Side-chain swaps in a minibinder against the NLRP13 pyrin domain

The target is the pyrin domain of human NACHT, LRR and PYD domains-containing protein 13 (NLRP13).

Target sequence: MNFSVITCPNGGTNQGLLPYLMALDQYQLEEFKLCLEPQQLMDFWSAPQGHFPRIPWANLRAADPLNLSFLLDEHFPKGQAWKVVLGIFQTMNLTSLCEKVRAEMKE

Starting binder sequence: SPYASMTIPELKEEVEILKFVVAFQKYKIARDKAEPDQSRRVRRSIREKTRLLARFKRQLAEAKRALRAAQ

Co-folded model of the target and the binder:
């Protein structure tokens, strides 16, 4: 028996992120994954207090955009994955994607 | 200025995002500087990321200024 998706307790859905992750070419996707590795910056993002779960590199390395959207939803609190994605896209100078993500975040 | 039309909550969020972007760009530069082979490609990457860091710092300063003016 399949689990019912409609009963999932997750507040933020990862479905909103998928189109933006799919917009990355392979080169950009690899850089995006590397940006998720730095434990030190994730600790900064979670300051002043909090345990910030680290996504294992083994899970990131092989992830396609769909799997990556699930990993982001799993490891970040509701709404925070969107901010992390926006920040990474800005550091990658992906201006068009930044504009689209910002528009989505304004809902 | 892109910040002139933002509300105070929007400006606060933008400042926090830009703080993250600045910190993250500093990390990416440090990562490049730690490469054992400082090839021409790596040195060019450092220069380009440093230029972007300067731009993000200016954006952060502008966003902070707009936030102060709105409060």

All structures and binding effects here are model predictions, so experiments might show something different.

The first candidate carries Y27F, in helix 1 of the binder. Following this swap, predicted binding to the target is essentially unaltered. The tyrosine rests against target P38 and L41, while phenylalanine, the same ring without the hydroxyl, lies against target Q40, L41 and F44. The hydroxyl appears dispensable, and the starting design remains the current lead.

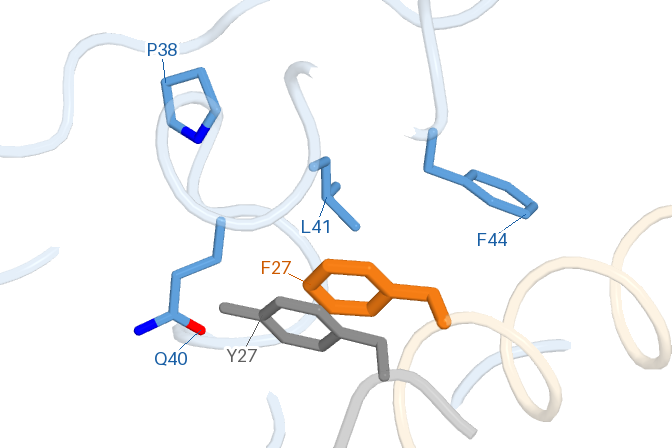
Y27F with the old side chain in gray, the new one in orange, and target P38, Q40, L41 and F44 in blue. These views use one predicted model apiece and draw its polar contacts as dashes; the text counts only contacts that most of the models share.

With Y27W, the binder is expected to bind the target about as before. The larger tryptophan ring trades target P38 and L41 for Q40 and F44. Elsewhere, binder E16 gains a hydrogen bond to target S46, and binder I17 loses touch with target L86. Extra aromatic surface seems to bring no net benefit, and the swap is not kept.

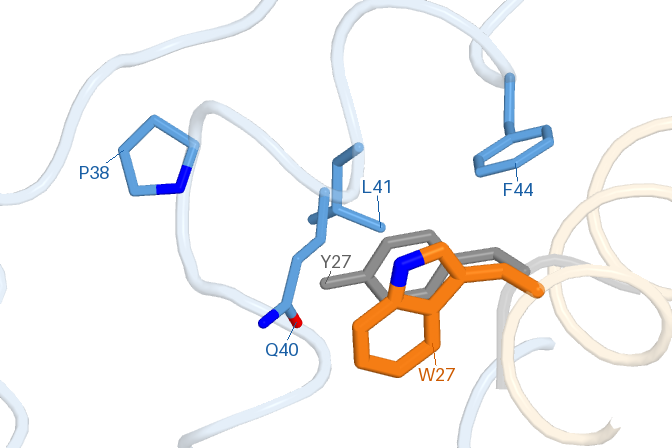
Y27W beside target P38, Q40, L41 and F44.

Candidate F56T, in helix 2, is predicted to lower affinity. The phenylalanine leans on target T91, and threonine is probably too short to cover the same surface. The altered binder cannot be placed reliably on the target, however, so this reading rests on the old contact alone. F56 stays.

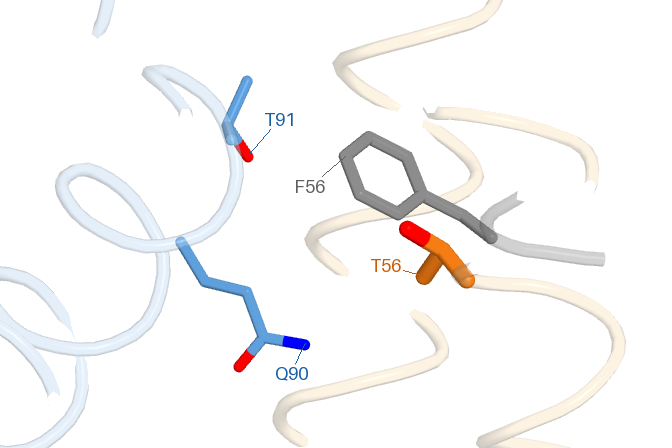
F56T near target Q90 and T91.

Following K28S, in helix 1, modelled binding is reduced. The lysine does several jobs: it forms a salt bridge with target E31, lies against C35, and hydrogen bonds to both the side chain and backbone of T91. Serine, short and uncharged, holds none of these partners. The binder also shifts, with its F20 leaving target W45 and G87 for Q49 and K83. This suggests that K28 helps set the position of the whole helix, and the current lead keeps it.

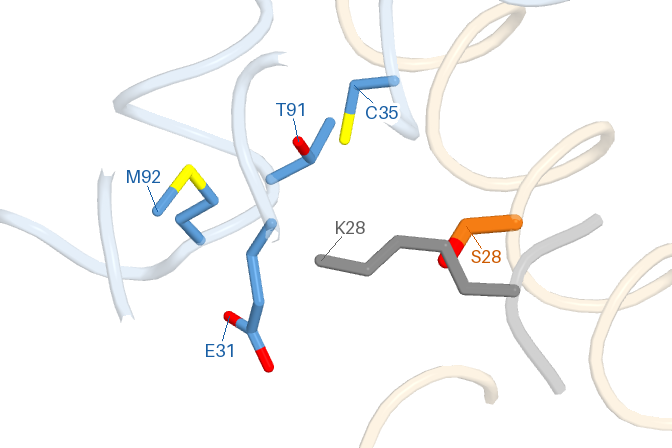
K28S with target E31, C35, T91 and M92.

With K28H, the binder is predicted to bind the target less readily. Histidine can form hydrogen bonds, but it is shorter than lysine and mostly uncharged at neutral pH, which likely makes it a poor partner for target E31. The modelled placement is too uncertain to show what it touches, and the swap is dropped.

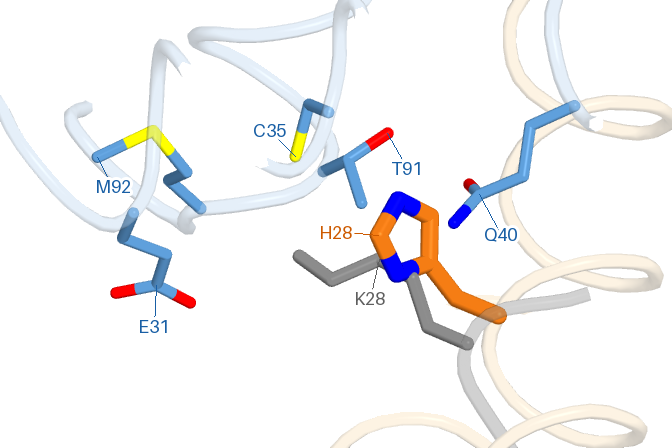
K28H among target E31, C35, Q40, T91 and M92.

Candidate Y27I is computed to preserve affinity. Like tryptophan, isoleucine meets target Q40 and F44 in place of P38 and L41. A branched aliphatic side chain serves about as well as a ring, so binder position 27 does not seem to need aromatic character. The current lead is unchanged.

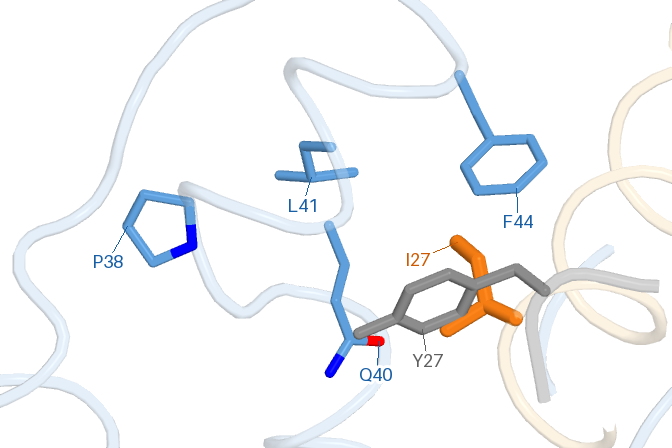
Y27I alongside target P38, Q40, L41 and F44.

Following Q25S/K28V, both in helix 1, predicted binding is reduced. Binder Q25 only grazes target T91, whereas K28 bonds to both T91 and E31, which a valine side chain cannot do. Losing the lysine is a plausible cause, given the single swaps at that position, but the pair is not separated and yields no dependable bound structure. Neither swap is kept.

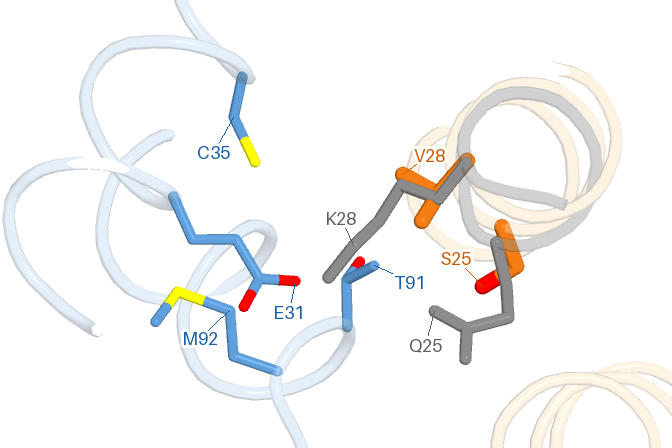
Q25S/K28V with target E31, C35, T91 and M92.

With I17L, in helix 1, the binder is expected to bind the target more readily. Both isomers nestle against target L86, and the only contact change is that binder E13 no longer rests on target K83. The contacts therefore do not explain the gain, though leucine generally suits a helix better and branches farther from the backbone, which may ease the fit. This candidate becomes the current lead.

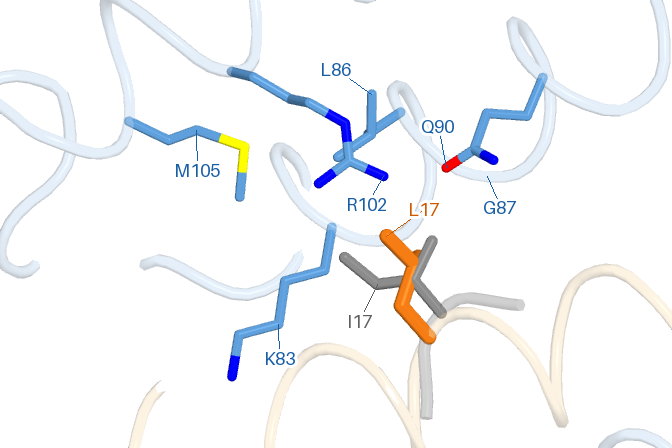
I17L among target K83, L86, G87, Q90, R102 and M105.

Candidate A23S/F24L, also in helix 1, is predicted to enhance affinity greatly. Binder A23 touches target F44, while the serine has no lasting partner. At binder position 24, leucine keeps the phenylalanine's contacts with target C35 and T91 and exchanges P38, in a loop, for I88, in a helix. The smaller hydrophobic side chain may settle more comfortably against the target's helices, but the swaps arrive together and neither can take the credit alone. Both join I17L in the current lead.

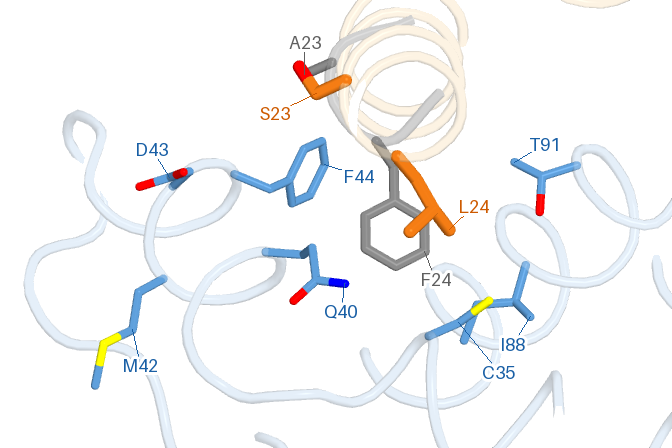
A23S/F24L with target C35, Q40, M42, D43, F44, I88 and T91.

Following Q25L/Y27N, modelled binding is sharply reduced. Binder L25 presses on target T91, which the glutamine only brushed. Binder N27 skims target Q40, replacing a tyrosine that has no stable contact in this lead. Meanwhile, binder L24 loses target C35 and binder F56 loses T91, although binder L52 now reaches that threonine. The new leucine may disturb the packing around T91, or asparagine may weaken the helix. The pair cannot tell these possibilities apart and is set aside.

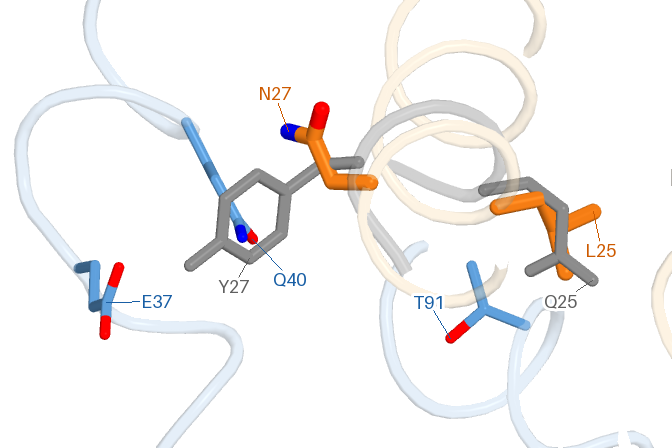
Q25L/Y27N near target E37, Q40 and T91.

With L52D, in helix 2, the binder is predicted to bind the target more readily. Leucine merely lies against target N93, a polar loop residue, whereas aspartate forms a hydrogen bond with it. A carboxylate can accept a bond from the asparagine amide, which likely makes it the better chemical match. Binder K19 also gains contact with target F44, and binder K28 with target C35. L52D is carried into the current lead.

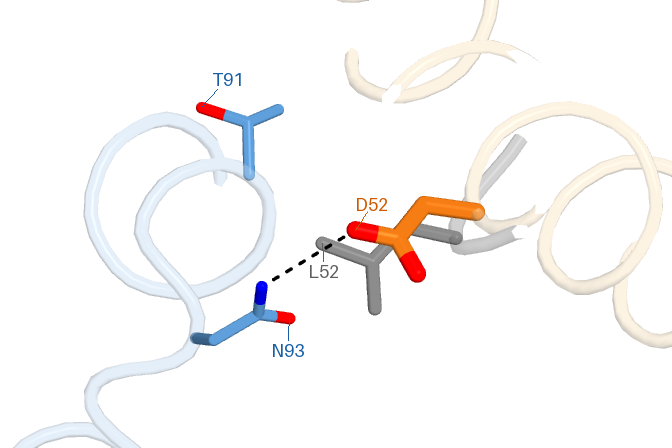
L52D beside target T91 and N93.

Candidate V21Y, in helix 1, is computed to lower affinity severely. The valine sits against target G87 and Q90. Because glycine has no side chain, helices can approach closely at such a spot, and there is probably no room for a tyrosine ring. No trustworthy placement emerges to confirm a clash. V21 stays.

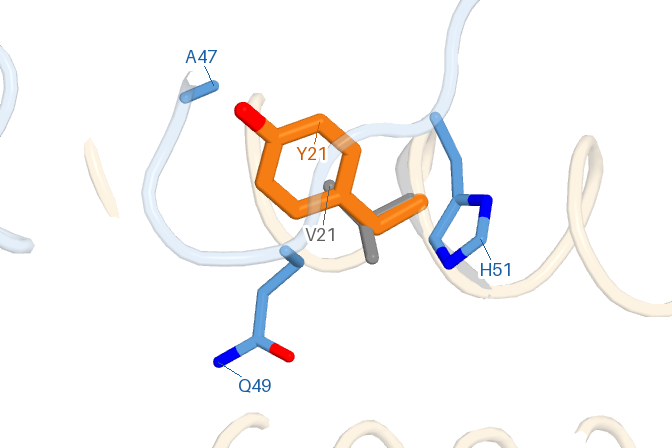
V21Y with the old binder laid onto the new pose, showing target A47, Q49 and H51.

Following Y27R, predicted binding is reduced. In the current lead, the tyrosine hydrogen bonds to target E37 and rests on P38. Arginine bonds to the backbone of E37 and stretches along target P38, Q39 and L41, but binder R31 loses its salt bridge with target E31, and binder K28 loses target C35. Another positive charge so close to these basic binder residues may unsettle them, costing more than the new contacts return. The swap is not kept.

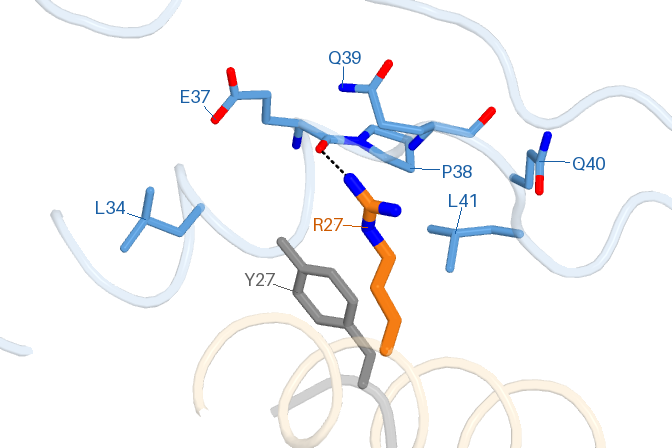
Y27R among target L34, E37, P38, Q39, Q40 and L41.

With Y27A, the binder is expected to bind much as before. Alanine gives up target E37 and P38 and touches L41. Elsewhere there are both gains and losses: binder E10 forms a salt bridge with target K106, for example, while binder K19 leaves target F44. Since most of the side chain can go at no evident cost, the tyrosine's contacts seem minor or easily offset. The current lead stands.

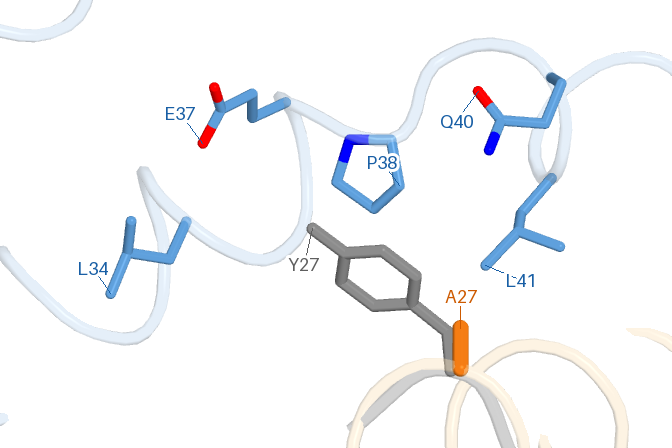
Y27A with target L34, E37, P38, Q40 and L41.

Candidate E14T/K28S, in helix 1, is predicted to lower affinity greatly. Binder E14 forms a salt bridge with target R102, and threonine finds no consistent partner. Binder S28 only just reaches target E31, giving up the lysine's salt bridge and its hold on C35 and T91. Binder R55 also loses its hydrogen bond to target N93. Removing charge pairs at well-separated points probably loosens the helix, although the share due to E14T is not isolated. Neither swap is adopted.

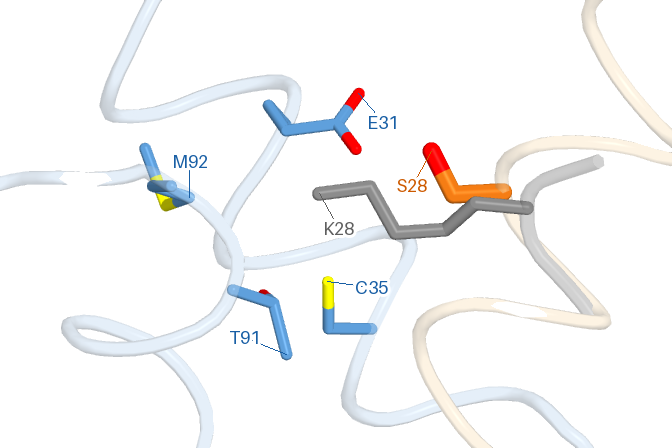
K28S near target E31, C35, T91 and M92.

Following E13D/E16N, both in helix 1, modelled binding is about the same. Binder D13 makes a salt bridge with target K83, which the glutamate hardly contacts. Binder E16 brushes target F44 and W45, and the asparagine brushes only W45. The new charge pair may be worth little in competition with water, or the two swaps may offset each other. The current lead is retained.

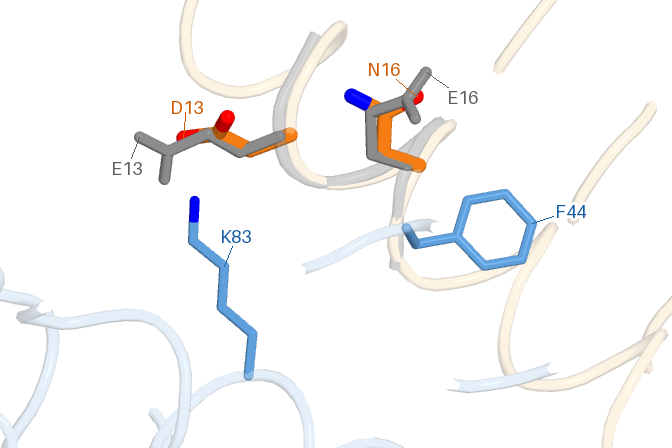
E13D/E16N beside target F44 and K83.

The best design overall carries I17L/A23S/F24L/L52D. It is predicted to bind far better than the starting design, and its interface is modelled with confidence.

Final binder sequence: SPYASMTIPELKEEVELLKFVVSLQKYKIARDKAEPDQSRRVRRSIREKTRDLARFKRQLAEAKRALRAAQ

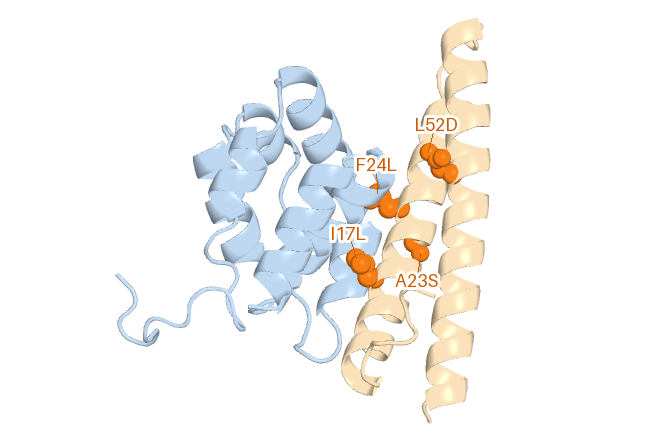
The whole final complex, with the target in pale blue, the binder in pale orange and the side chains that differ from the start as orange spheres.

Against this target, the predictions favor a hydrophobic face on binder helix 1, with side chains sized to fit. Leucine at 17 meets target L86, a compact valine at 21 faces target G87 and Q90, and leucine at 24, favored together with serine at 23, fits against target C35, I88 and T91. Binder F20 spreads over target L41, F44, W45, V84, G87 and I88, though no swap tests its importance.

Around that face, the predictions favor matched polar partners. The best supported is lysine at binder position 28, with the length and charge to engage both target E31 and T91. Glutamate at 14 pairs with target R102, although it is tested only in a double swap. On binder helix 2, aspartate at 52 offers a hydrogen bond to target N93, and phenylalanine at 56 covers target T91.

Binder position 27 is tolerant, accepting phenylalanine, tryptophan, isoleucine or alanine with little predicted change, but arginine there is disfavored. The predictions also argue against a bulky ring at 21, a shorter uncharged residue at 28, threonine at 56 and the Q25L/Y27N pair. New contacts alone do not ensure better predicted binding, so each swap is best judged along with what it displaces elsewhere in the interface.